The target is a uracil-DNA glycosylase-like domain-containing protein from Micrococcales.

Target sequence: MAEEEWYQSLREQWKPTHVRLLLIGESAPDDGGDPNNRRFFYAEPLSQADNLFRSVVVAFYDSGKLTKGDLKEPWLTRLRNDGVYLIDLASQPVNAISPAARRAALMASVDDCVRRVKELNPDGILICHTPTFELLAGPLKAALLPLLHDEAIPFPLGNKRSDFVKKVRQAVPELPR

Starting minibinder: MPGWLRRFLIGLYRRRIRRLERALARLEAEGRRQPTEHNRDMQATARENIVTFRQRLRDTLAM

Folding the sequences together gives this model.
Amino acid sequence: MAEEEWYQSLREQWKPTHVRLLLIGESAPDDGGDPNNRRFFYAEPLSQADNLFRSVVVAFYDSGKLTKGDLKEPWLTRLRNDGVYLIDLASQPVNAISPAARRAALMASVDDCVRRVKELNPDGILICHTPTFELLAGPLKAALLPLLHDEAIPFPLGNKRSDFVKKVRQAVPELPR
Amino acid sequence: MPGWLRRFLIGLYRRRIRRLERALARLEAEGRRQPTEHNRDMQATARENIVTFRQRLRDTLAM
């Protein structure tokens, strides 16, 4: 299966009938040229590198510790049933040699991402990555799309996990605690 | 639908409608000073969004 088709097939499997909360990340992880090592928010099983998945589940469901190798399906089913969906600014991994080349590729994806968001017609939007927020927040607001936060929410890596959960809960204050 | 989600959506729809109504008022004032195709398109978008979010609010309240 072609690389684009593989990511899109997984997105479609977990897409809600109506998107209530749209989460926007940067891009899927680079597989290093080996399709058998592909990782993705929607791909089984839970890997050690699934920082966003773990933090989203904690923020939304106040989950306990998730263990490497666990199935994602029970949590993905809850997210889908609750209308929570993830897309990325870049719809495929970004193969960039330098930080400048990577930023240019992400900038080139902004108009297409806005079109994808309009098509999804979500009730609310959370951008889960600081550089992506810097590129996309203005265009989303200019299009009158429902961005739920005025300050960036950082990607939940390392010691940023608690800040991520706090900022998501500030944007969705009704979340159970 | 979980209770927290219903409460969130009601609050979100109400806040969104208010923000859109304020945005539309600003767009209308700007359009009176400088009528442009872009301004007309943005007004139409705001009005369509208000209709959509009012319907979503009604549907959620009926649950």

Every structure here is computed, and every effect on binding is inferred from those models rather than measured.

We begin with R to A at position 7 and F to Y at position 8. Versus the parent, our best design so far, this variant is predicted to bind far more weakly. Y8 keeps the ring's packing on the target's L21, V172 and E174 and adds a hydrogen bond to the backbone of R20, while A7 settles against E174. The binder's W4 loses E174, however, and we cannot say which mutation is responsible.

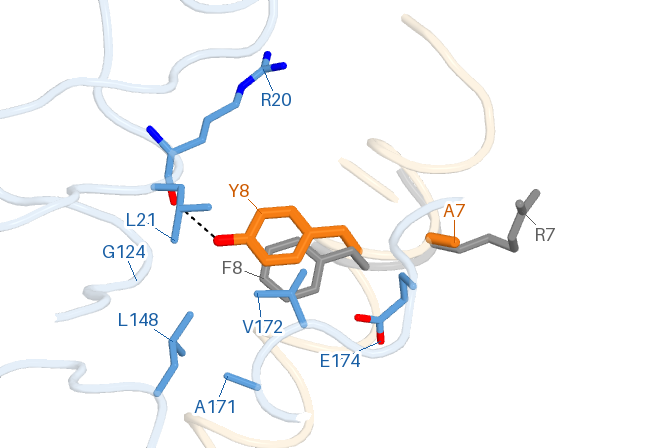
F to Y at position 8 and R to A at position 7 near target R20, L21, V172 and E174, with old side chains gray, new ones orange and target residues blue. The close-ups each come from a single predicted structure, whose polar contacts are dashed; some don't hold up in repeat predictions, and the text doesn't count them.

Next come M to Q at position 1 and R to T at position 56. What they produce, in the model, is much weaker binding, with no reliable pose. M1 only grazes the target, whereas R56 hydrogen-bonds to the target's N121 and forms a salt bridge with D123. Short, neutral threonine is the likelier culprit, though this step does not isolate it.

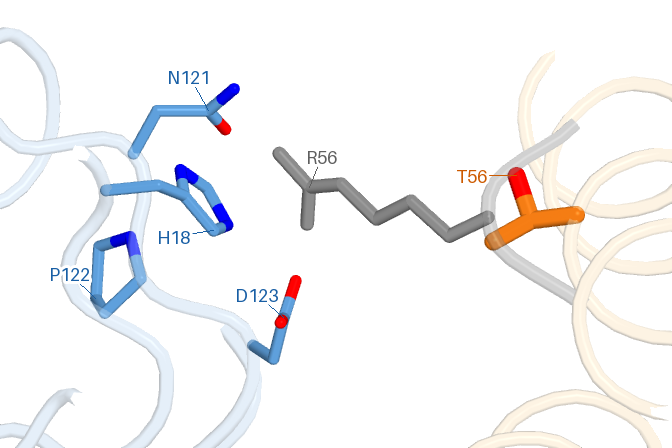
R to T at position 56, with target H18, N121 and D123.

With L to E at position 9, affinity is estimated to be far lower than the parent's. Leucine packs on the target's R20, and glutamate adds a salt bridge there. But it also brings negative charge close to the target's D123, and the binder's Y13 loses its hold on that residue. Repulsion plausibly outweighs the new attraction.

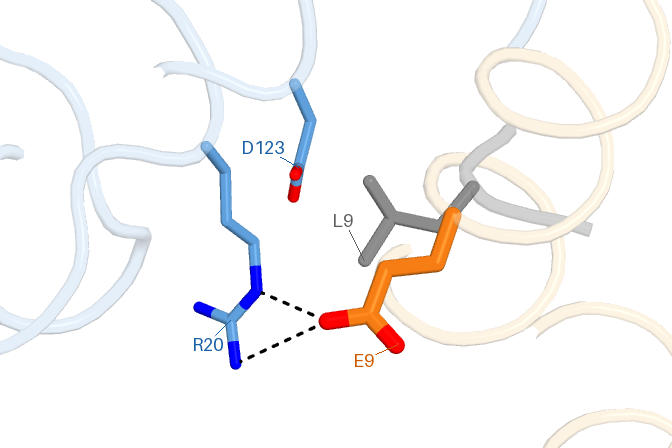
L to E at position 9, with target R20 and D123.

We try R to K at position 56, and binding drops, per the model. Lysine preserves the salt bridge with the target's D123 but loses the hydrogen bonds to N121. Charge alone seems insufficient: arginine's broad guanidinium group can serve both neighbors at once.

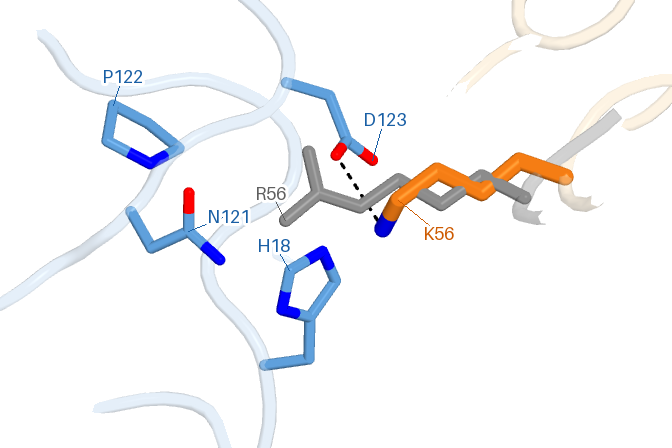
R to K at position 56, with target N121 and D123.

Now take F to L at position 8. This variant is probably about as good a binder as the parent. Leucine still packs on the target's V172 and E174, and the binder's W4 picks up the L21 contact it gives up. A smaller hydrophobic side chain appears adequate, but with no gain we keep F8.

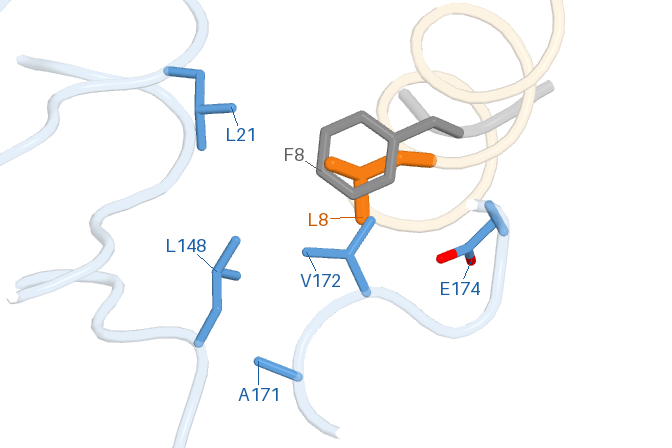
F to L at position 8, with target L21, V172 and E174.

What L to I at position 5 produces is much weaker predicted binding. Both side chains pack on the target's R20 and D82, so the local contacts do not explain it. Isoleucine branches near the backbone and may nudge the helix; elsewhere, the binder's W4, F53 and R56 each lose some contact.

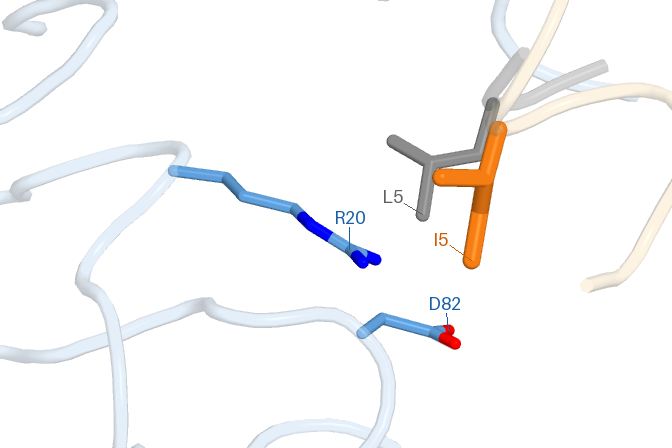
L to I at position 5, with target R20 and D82.

We combine F to L at position 8 with R to I at position 16. Estimated affinity is lower than the parent's, and the binder sits differently. R16 hydrogen-bonds to the target's L144 backbone and packs on P146; isoleucine does neither, and L8 retains only V172. Since L8 alone is tolerated in the model, suspicion falls on losing the long arginine.

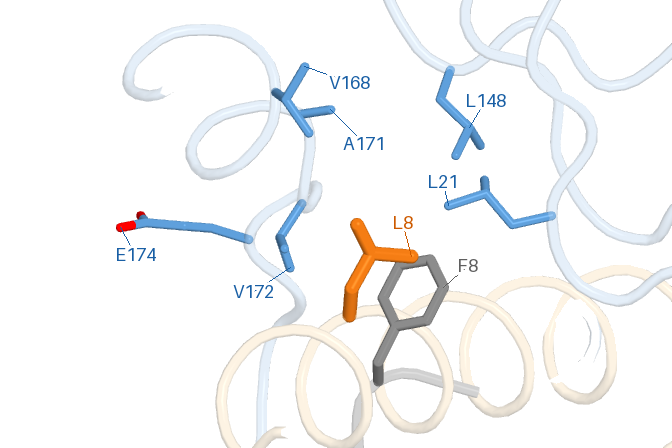
F to L at position 8, with target L21, V172 and E174.

We try W to M at position 4 with L to R at position 12; modelled binding falls sharply, and no dependable pose emerges. In the parent, W4 lies on the target's E174, L175 and P176, and L12 on D123 and L148. Removing a broad ring or crowding a long, charged side chain into the interface could each be costly.

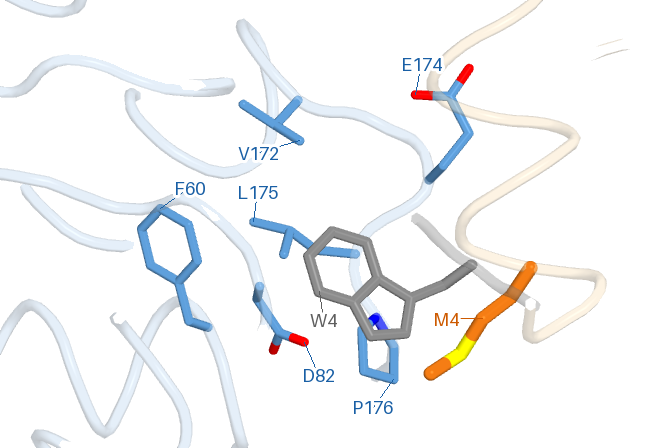
W to M at position 4, laid onto the parent's pose, with target E174, L175 and P176.

The next step is L to F at position 12 alone. This variant is probably a far weaker binder than the parent, again without a trustworthy pose. Phenylalanine is still hydrophobic, so the space by the target's D123 and L148 may demand leucine's particular size and shape.

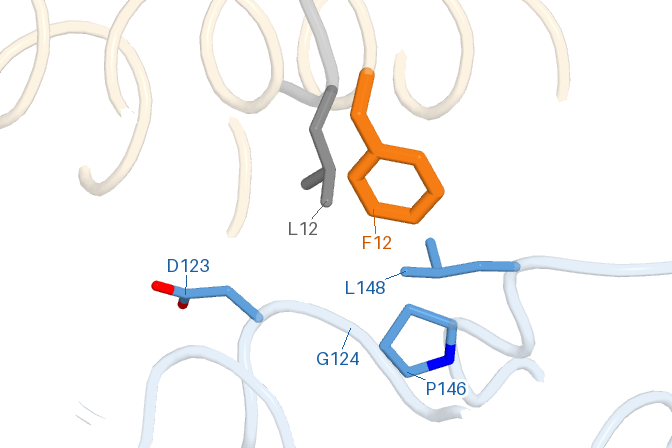
L to F at position 12, with target D123, G124 and L148.

Together, L to I at position 9 and F to Q at position 53 produce much weaker predicted binding and an uncertain pose. The parent's L9 rests on the target's R20, and its F53 on D123. One mutation alters branching and the other trades a ring for an amide, and we cannot separate their effects.

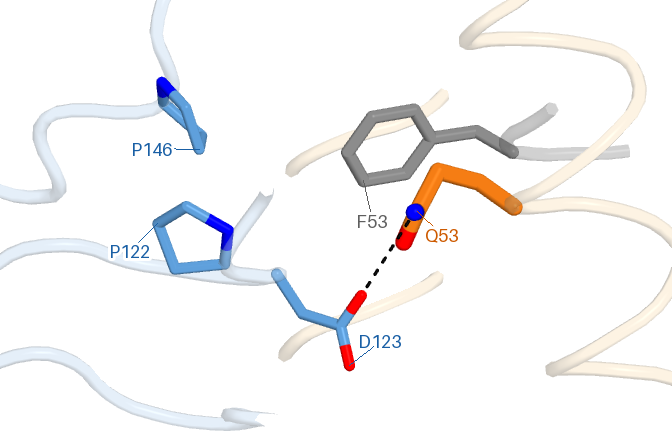
F to Q at position 53, with target P122, D123 and P146.

For F to N at position 8 with F to Y at position 53, estimated affinity is far below the parent's. N8 hydrogen-bonds to the target's V172 backbone but leaves L21 and E174, and Y53 scarcely reaches D123. The pose shifts, loosening the binder's W4 and L5. Added polarity at either site may be to blame.

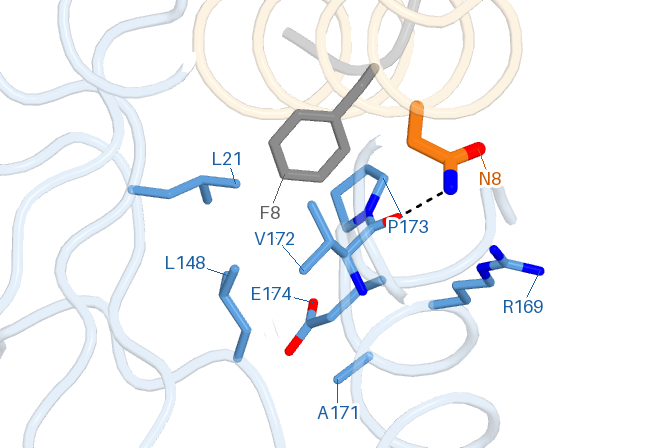
F to N at position 8, with target L21, V172, P173 and E174.

We try R to F at position 19, on the first helix, and binding rises, per the model. Arginine has no steady partner, while phenylalanine packs on L144, a leucine in a target loop. Covering this hydrophobic side chain apparently outweighs the losses: the binder's T45 and N49 loosen from L144, and R56 gives up its bond to the N121 side chain. This variant becomes the parent.

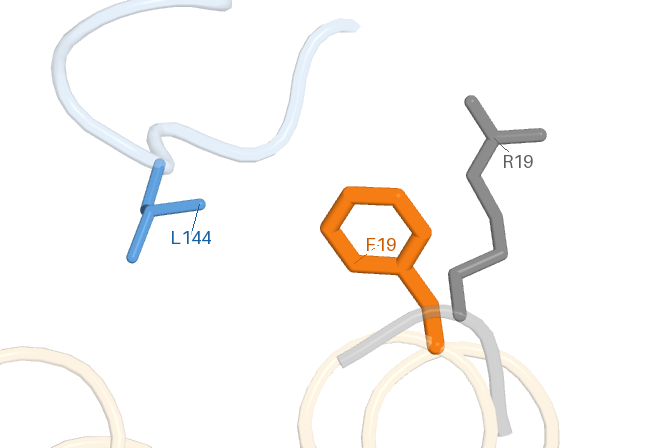
R to F at position 19, with target L144.

On the second helix, we change T to F at position 45 and N to Q at position 49. Versus the new parent, this is probably the stronger binder. Both old residues only brush the target. Now F45 packs on the target's L144 and L145, and the longer Q49 hydrogen-bonds to N121. The binder's A23 also meets L144, and its R56 packs on H18. Either mutation could supply the gain, and we carry both forward.

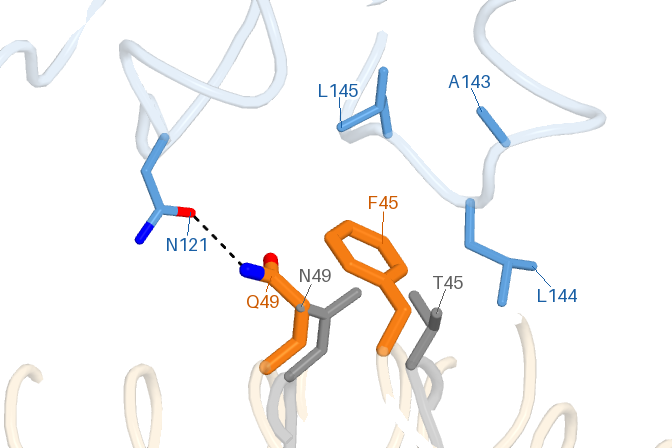
T to F at position 45 and N to Q at position 49, with target N121, L144 and L145.

What L to V at position 12 and L to T at position 20 produce is much weaker modelled binding. Valine hardly reaches the target's D123, where leucine packs, and threonine loses a faint touch on L144. The binder's F53 also leaves D123. This fits a need for leucine's shape at position 12, although position 20 may contribute.

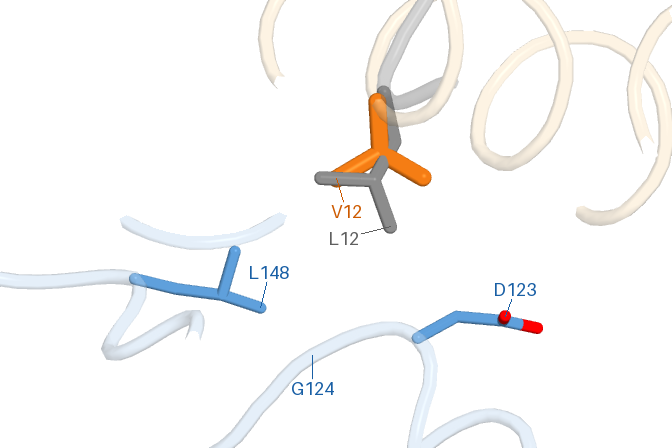
L to V at position 12, with target D123, G124 and L148.

With Q to R at position 49 and R to I at position 56, affinity is estimated to be far lower than the parent's. R49 keeps the hydrogen bond to the target's N121, but I56 abandons the whole network with H18, N121 and D123. That points toward position 56, in line with the lysine result.

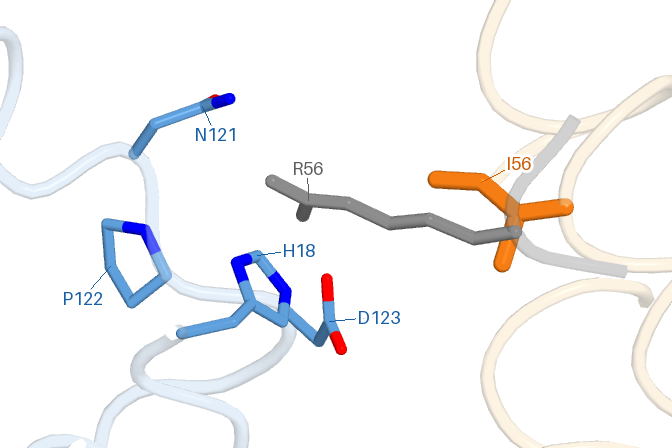
R to I at position 56, with target H18, N121 and D123.

We try F to L at position 8 with F to W at position 53, and predicted binding drops steeply. L8 preserves the ring's contacts, and W53 spreads beyond the target's D123 onto P122 and P146, while the binder's R56 stops packing on H18. Tryptophan may be too bulky, though L8 has been tested alone only in an earlier parent. Touching more of the target does not guarantee a better fit.

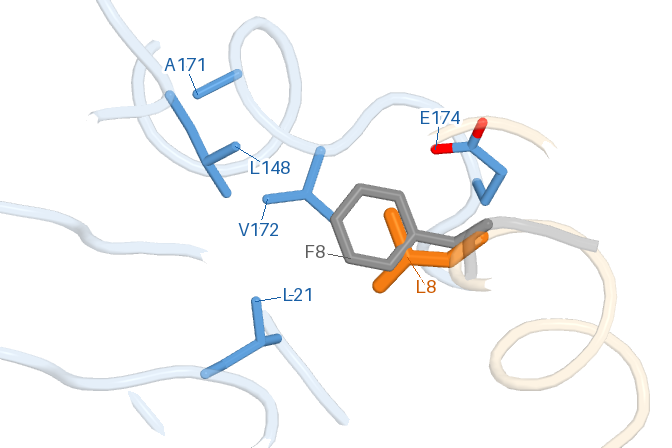
F to L at position 8, with target L21, V172 and E174.

The best design overall carries F19, F45 and Q49. It has a confidently modelled interface and is predicted to bind far better than the start.

Final sequence: MPGWLRRFLIGLYRRRIRFLERALARLEAEGRRQPTEHNRDMQAFAREQIVTFRQRLRDTLAM

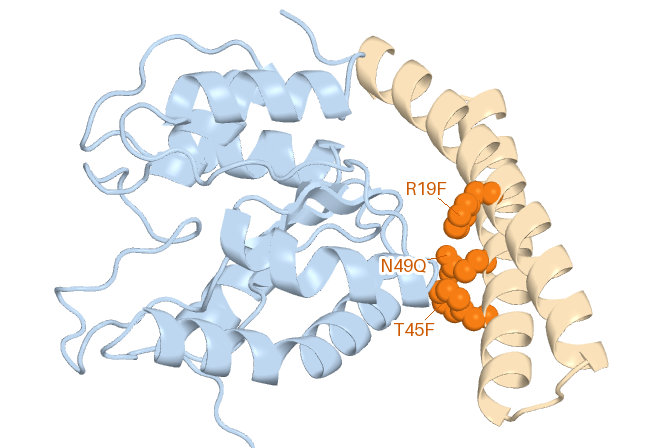
The final complex, with the target pale blue, the binder pale orange and side chains changed from the start as orange spheres.

So what does this target want? The predictions favor aromatic cover for its L144 and L145, supplied by the binder's F19 and F45, though F45 is tested only alongside Q49, whose amide reaches the target's N121. They favor arginine at binder position 56, linking the target's H18, N121 and D123, and probably at position 16, reaching the L144 backbone. Around the target's D123, the best design keeps L9, L12, Y13 and F53. Near the target's L21 and V172 through P176, it keeps W4 and a hydrophobic residue at position 8, where leucine can apparently stand in for phenylalanine.

The models argue against negative charge near the target's D123, against reshaping the binder's leucines at positions 5 and 12, and against trading established packing for a new polar contact. The predicted gains come from keeping that central fit and extending side chains that have little hold on the target.